# Editing a minibinder against a TfoX N-terminal domain-containing protein

The target was a TfoX N-terminal domain-containing protein from Microbacteriaceae.

Target sequence: MTDSPSVAFDLLTTQLLDDPDLDVSVTVTGLHVRGRLFAYLDDDALVVDLPRSRAADLVERGVAAPVVAGRAEPKGSWVSIADAEDWPELASEAHQFVGEPAVGMDS

Starting binder: PSVEEEFFRTVREVEELLERDPEENLGRLAELFKRLDRLQARVEGEAKREASKAFFFVFVGYREVLRRVRARQ

The two are predicted to dock like this:
Amino acid sequence: MTDSPSVAFDLLTTQLLDDPDLDVSVTVTGLHVRGRLFAYLDDDALVVDLPRSRAADLVERGVAAPVVAGRAEPKGSWVSIADAEDWPELASEAHQFVGEPAVGMDS
Amino acid sequence: PSVEEEFFRTVREVEELLERDPEENLGRLAELFKRLDRLQARVEGEAKREASKAFFFVFVGYREVLRRVRARQ
Repeated sequence: MTDSPSVAFDLLTTQLLDDPDLDVSVTVTGLHVRGRLFAYLDDDALVVDLPRSRAADLVERGVAAPVVAGRAEPKGSWVSIADAEDWPELASEAHQFVGEPAVGMDS
Repeated sequence: PSVEEEFFRTVREVEELLERDPEENLGRLAELFKRLDRLQARVEGEAKREASKAFFFVFVGYREVLRRVRARQ
């Protein structure tokens, strides 16, 4: 038995906010790291900003669906994750990816 | 007043609206959340984490109101 999407997202958000080292903030648009949006809940799915190759792999495997226009300009690619069991891992990946300084890995 | 003082005062106003007449004050609530968003970006140091937690607490309540309004349609 899993929690509803809203509850699952709020639990995820609580976990992220409880760790002071993560520098996570919450706004009306979603979860931010260093002022940049990395995750949000939309239509009962978690939308995350991931490296383009990682996002493509998740879509190919059926874990994610592509998102063409997210709530903000992504660093990599937005993908939508319907299964809440995948949200903690993928939100952590998005947080790390978006929170890293750009070093020319994305073109 | 400091950015932190303005932020938490704004949180209190949101809390009051959520308790009294949230569905009749959606426009004001939206304005207040935009103000919180702007203020939160300027909060620094030890207060930043508490500000984000306070924001999250009232935002959960706001989303519940929005869900109820949507379901009513």

All structures and binding outcomes here were computed, and none was measured.

## 1. Phe55 to Ile

Binder Phe55, on helix 3, lay against target Val26, Thr27 and Val28, where a strand runs into a loop. If it were changed to Ile, the prediction indicated, binding would probably be improved.

Ile55 kept target Val26 and Thr27, while binder Asp37 picked up Val28. The compact, branched side chain may have fitted this strand better than a ring. This candidate became the parent.

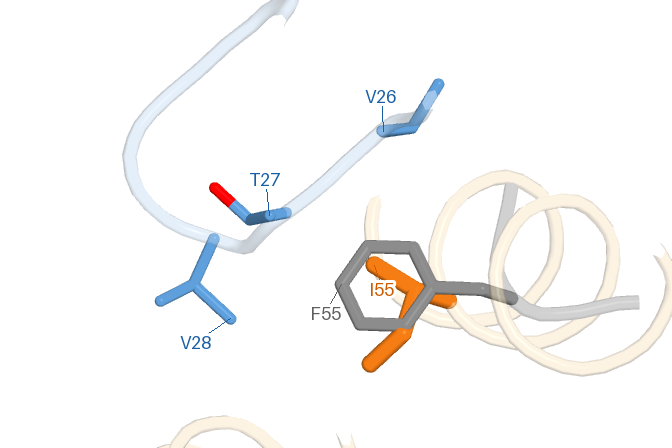
Phe55 to Ile beside target Val26, Thr27 and Val28, with the old side chain gray, the new one orange and target residues blue. In every panel, a dashed line is a polar contact in that particular model; the discussion ignores those that don't recur across predictions.

## 2. Phe59 to Leu

Binder Phe59, a turn further along helix 3, rested on target Val28. The edit to Leu probably improved binding, according to the model.

Leu59 only grazed target Val26, Thr27 and Val28. Binder Val60 now met target Asp10, and binder Arg63 met target Ser6 and Phe9, while binder Arg49 let go of target Leu17 and Pro20. Less bulk perhaps allowed helix 3 to settle toward the target helix. The new parent carried Ile55 and Leu59.

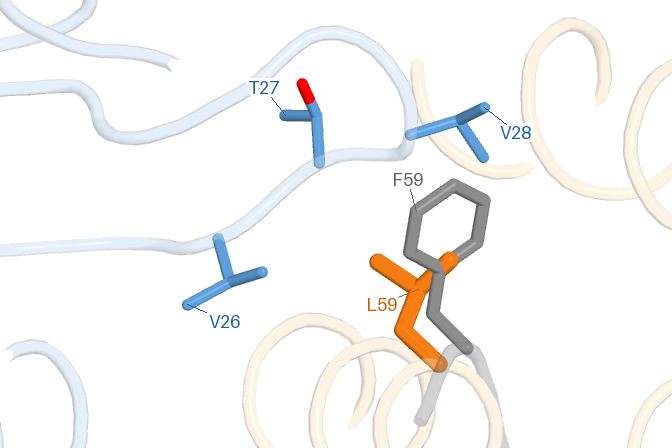
Phe59 to Leu beside target Val26, Thr27 and Val28.

## 3. Ile55 to Phe

Binder Ile55, touching target Val26 and Thr27, was returned to Phe. The candidate was scored, and the predicted verdict was strongly detrimental.

No reliable bound arrangement emerged. Phe55 had been accommodated in the starting design, so its effect apparently depended on whether position 59 held Phe or Leu. Ile55 stayed.

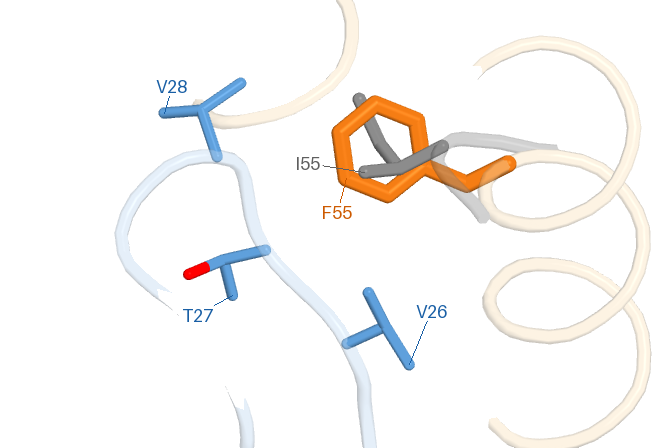
Ile55 to Phe with target Val26, Thr27 and Val28.

## 4. Phe56 to Tyr

Binder Phe56, on helix 3, bridged Asp10, Thr13, Thr14 and Leu17 of the target helix and Val26 of the target strand. In predicted binding, the Tyr candidate was severely impaired.

The model could not place the binder with confidence. Tyr adds only a hydroxyl, which may have lacked room or a hydrogen-bond partner in this snug site. The parent kept Phe56.

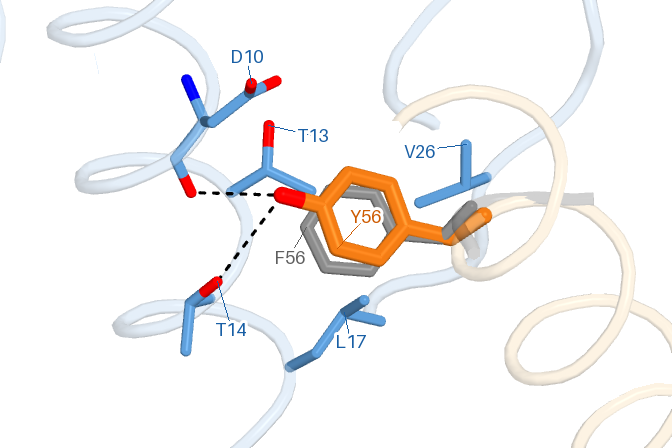
Phe56 to Tyr among target Asp10, Thr13, Thr14, Leu17 and Val26.

## 5. Asp37 to Leu

Binder Asp37, on helix 2, leaned on target Val28. With Leu in its place, modelled binding dropped sharply.

Leu37 still touched target Val28, joined by binder Phe33, and binder Arg49 regained target Leu17 and Pro20. However, binder Arg63 left target Ser6, and binder Arg70 lost its salt bridge to target Asp44. Although Leu seems a natural partner for valine, it may have tilted the binder at the expense of the far end of helix 3. Asp37 was retained.

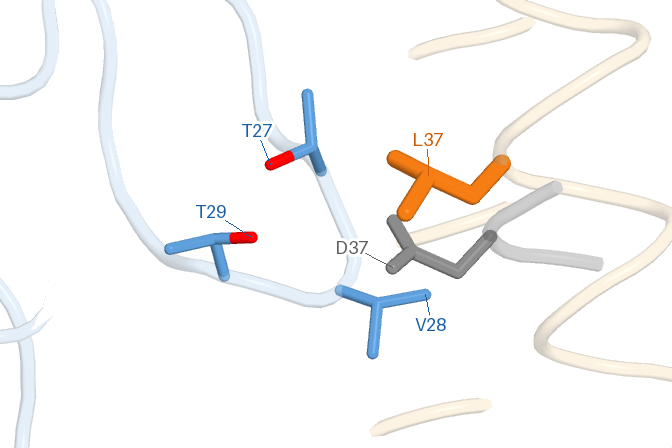
Asp37 to Leu near target Thr27, Val28 and Thr29.

## 6. Ser52 to Asn

Binder Ser52, on helix 3, sat against target Ser25 and hydrogen-bonded to the backbone of target Val26. If Asn replaced it, binding would be badly compromised, the model predicted.

The complex had no trustworthy geometry. Asn can also hydrogen-bond, but its larger amide probably did not fit so close to the strand. The edit was dropped.

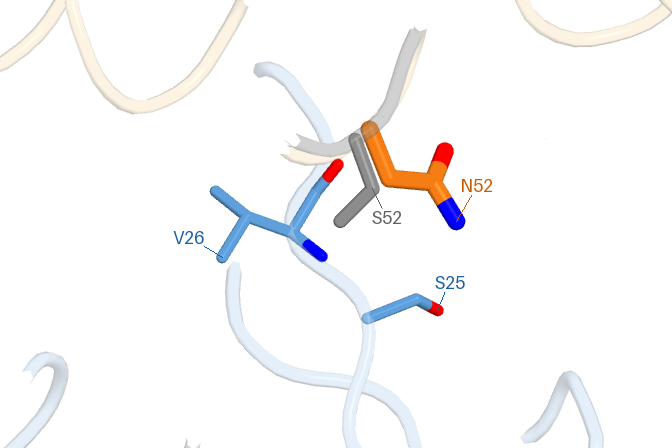
Ser52 to Asn, with the candidate laid onto the parent's pose, beside target Ser25 and Val26.

## 7. Leu59 to Tyr

Binder Leu59 made only glancing contact with target Val26, Thr27 and Val28. Judging by the prediction, the edit to Tyr probably impaired binding greatly.

The binder's placement became uncertain. Since Leu had also beaten Phe here, the position seemed to suit a modest aliphatic side chain better than an aromatic ring. Leu59 remained.

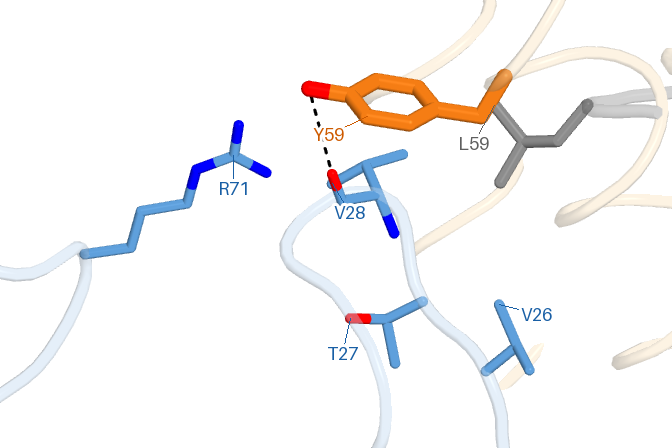
Leu59 to Tyr with target Val26, Thr27, Val28 and Arg71.

## 8. Phe56 to Val

Binder Phe56, spanning target Asp10, Thr13, Thr14, Leu17 and Val26, was shortened to Val. Scoring this candidate gave a computed verdict of detrimental.

Val56 reached only target Val26, although binder Ser52 gained packing against target Leu17 and Val26. Val was likely too short to stand in for the ring against the target helix. The parent was unchanged.

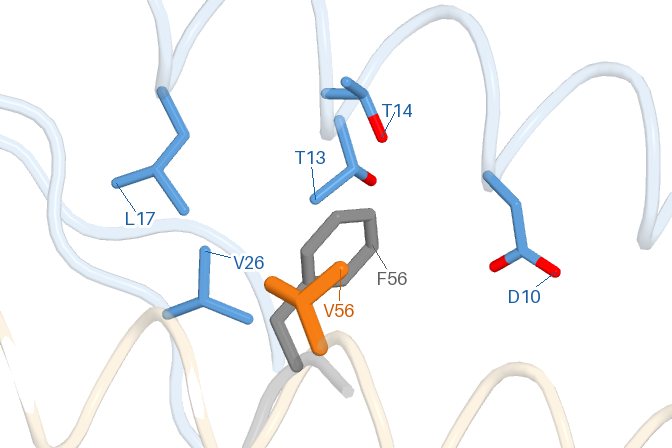
Phe56 to Val among target Asp10, Thr13, Thr14, Leu17 and Val26.

## 9. Arg70 to Val

Binder Arg70, near the end of helix 3, formed a salt bridge with target Asp44. Binding-wise, the Val candidate was predicted to be about unchanged.

Val70 had no lasting contact with the target. The bridge probably contributed little, as is common for charge pairs exposed to water at an interface's edge. The parent kept Arg70.

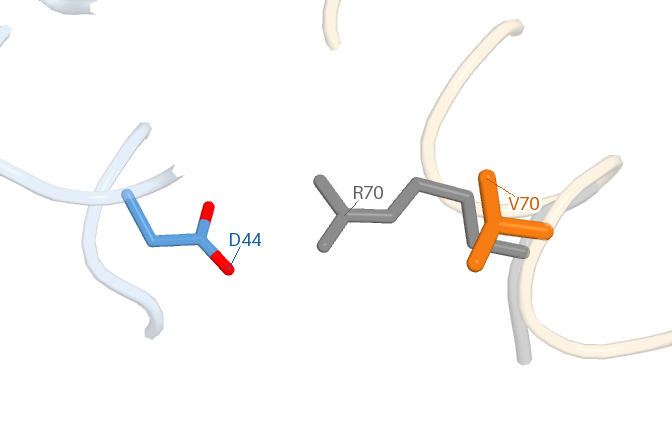
Arg70 to Val with target Asp44.

## 10. Ser52 to Asp

Binder Ser52, which touched target Ser25 and bonded to the Val26 backbone, was changed to Asp. Given this edit, expected binding fell steeply.

No dependable docking was found. Besides being larger, charged Asp cannot donate a hydrogen bond as the Ser hydroxyl can, and it may have been repelled by the strand's carbonyl oxygens. Ser52 stayed.

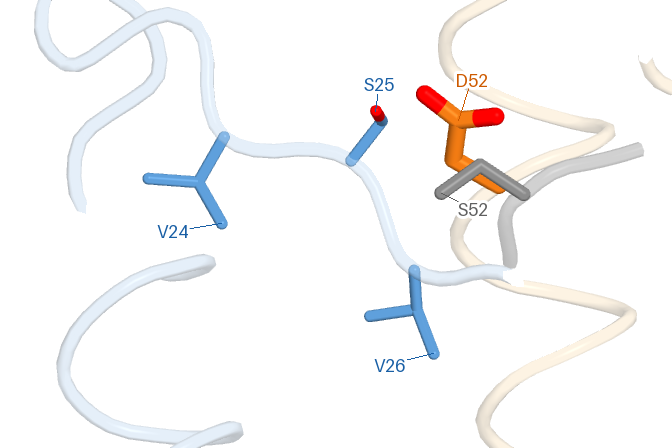
Ser52 to Asp beside target Val24, Ser25 and Val26.

## 11. Ser52 to Trp

This candidate put Trp where binder Ser52 met target Ser25 and Val26. Were that edit made, the calculation suggested, binding would probably be heavily compromised.

The bound position was too uncertain to read contacts from. The bulky indole presumably held helix 3 away from the target strand. The edit was not kept.

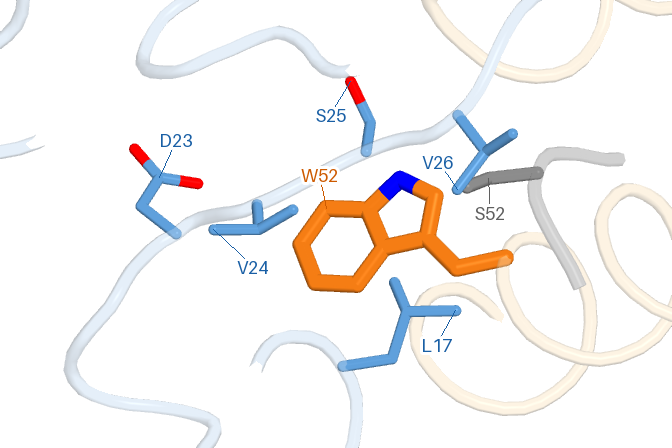
Ser52 to Trp with target Leu17, Asp23, Val24, Ser25 and Val26.

## 12. Ser52 to Tyr

Binder Ser52, hydrogen-bonded to target Val26 and resting on Ser25, was exchanged for Tyr, which also carries a hydroxyl. By the model's estimate, this probably impaired binding severely.

Again no credible complex formed. A hydroxyl at the tip of a ring was unlikely to reach the same backbone partner. The shared failure of Asn, Asp, Trp and Tyr pointed to a size limit, and Ser52 remained.

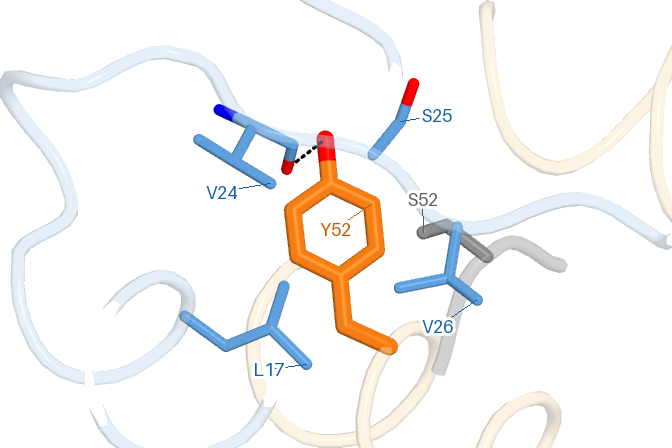
Ser52 to Tyr with target Leu17, Val24, Ser25 and Val26.

## 13. Gly61 to Arg

Binder Gly61 lay within helix 3 and had no regular contact with the target. The Arg candidate was scored, and the predicted verdict was beneficial.

Arg61 made no persistent target contact either, so contacts did not explain the gain. Arg favors helices much more than flexible Gly does, and may have steadied the main binding helix. Arg61 joined Ile55 and Leu59 in the parent.

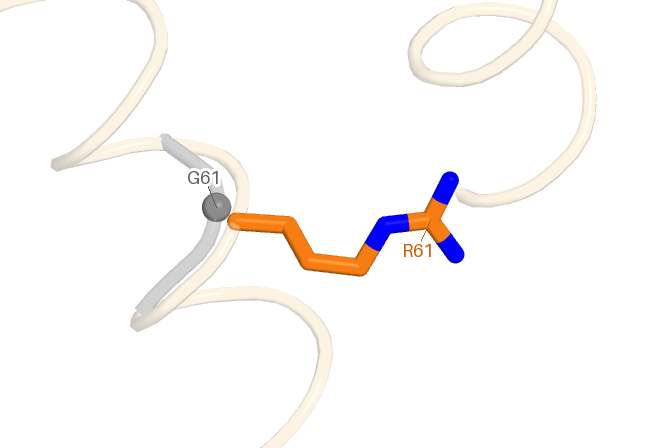
Gly61 to Arg, with no target residue near enough to be drawn.

## 14. Phe56 to Leu

In the new parent, binder Phe56 still contacted target Asp10, Thr13, Thr14, Leu17 and Val26. As for computed binding, the Leu candidate was greatly impaired.

Leu56 held target Thr13, Thr14 and Leu17 but lost Asp10 and Val26, while binder Ser52 gained packing against Val26. Val56 had kept only the strand and Leu56 only part of the helix, suggesting that the Phe ring was needed to span both. Phe56 stayed.

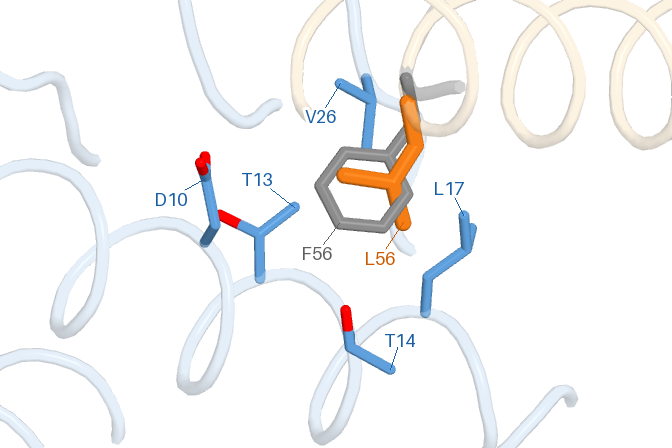
Phe56 to Leu among target Asp10, Thr13, Thr14, Leu17 and Val26.

## 15. Arg63 to Glu

Binder Arg63, on helix 3, lay against target Ser6 and formed a salt bridge with target Asp10. Given the edit to Glu, predicted binding dropped.

Glu63 found no stable partner on the target, and binder Arg67 lost target Val7, although binder Arg49 recovered target Leu17 and Pro20. Reversing the charge likely turned attraction to target Asp10 into repulsion. Arg63 was retained.

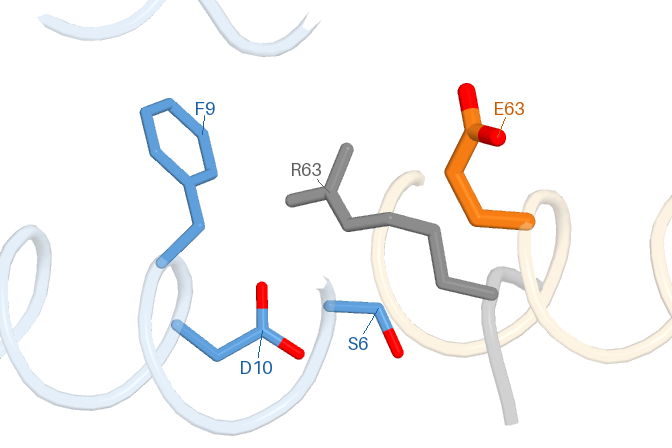
Arg63 to Glu near target Ser6, Phe9 and Asp10.

## 16. Arg67 to Lys

Binder Arg67, on helix 3, hydrogen-bonded to target Ser6 and touched target Val7. If Lys took its place, binding would probably be compromised, according to the prediction.

Lys67 merely brushed target Ser4 and Ser6, while binder Arg49 regained target Leu17 and Pro20. Because the charge was preserved, the reach and hydrogen-bonding geometry of Arg seemed to be what mattered. The parent kept Arg67.

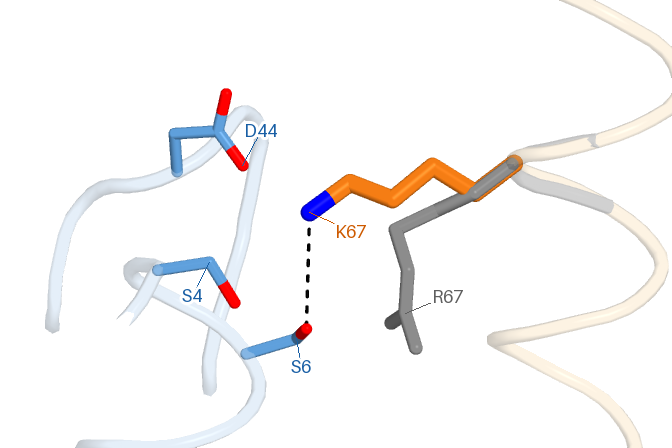
Arg67 to Lys, with the parent laid onto the new pose, near target Ser4, Ser6 and Asp44.

## The final design and what the target wants

The best design was candidate 13, which combined Phe55 to Ile, Phe59 to Leu and Gly61 to Arg. It was predicted to bind far better than the starting design, with a confidently modelled interface.

Final binder: PSVEEEFFRTVREVEELLERDPEENLGRLAELFKRLDRLQARVEGEAKREASKAIFFVLVRYREVLRRVRARQ

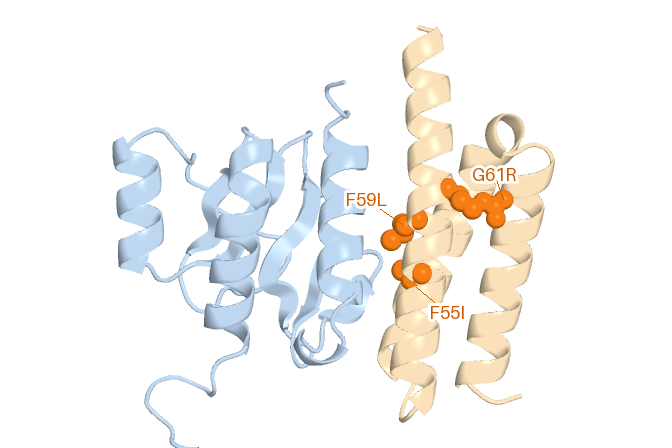
The final complex, with the target pale blue, the binder pale orange and side chains that differ from the start as orange spheres.

The predictions favored a binder whose helix 3 engaged both the target helix from Ser6 to Leu17 and the target strand from Ser25 to Thr27. At the center, they preferred a small Ser at binder position 52 to bond to the strand backbone, and Phe at 56 to bridge helix and strand. Beside these, aliphatic Ile55 and Leu59 did better than aromatic residues.

Further along the binder, they favored Arg63 opposite target Asp10, and Arg67 against target Ser6 and Val7. On helix 2, Asp was preferred to Leu at position 37. Binder Gln40 bonded to the target Val26 backbone and binder Val60 touched target Asp10, but neither was edited. Away from the contacts, Arg beat Gly at binder position 61, possibly by stabilizing the helix, while the salt bridge from binder Arg70 appeared dispensable.

The binder edits to avoid, by these predictions, were enlarging Ser52, shrinking or hydroxylating Phe56, placing rings at 55 or 59, putting Leu at 37, reversing the charge at 63 and swapping Arg67 for Lys.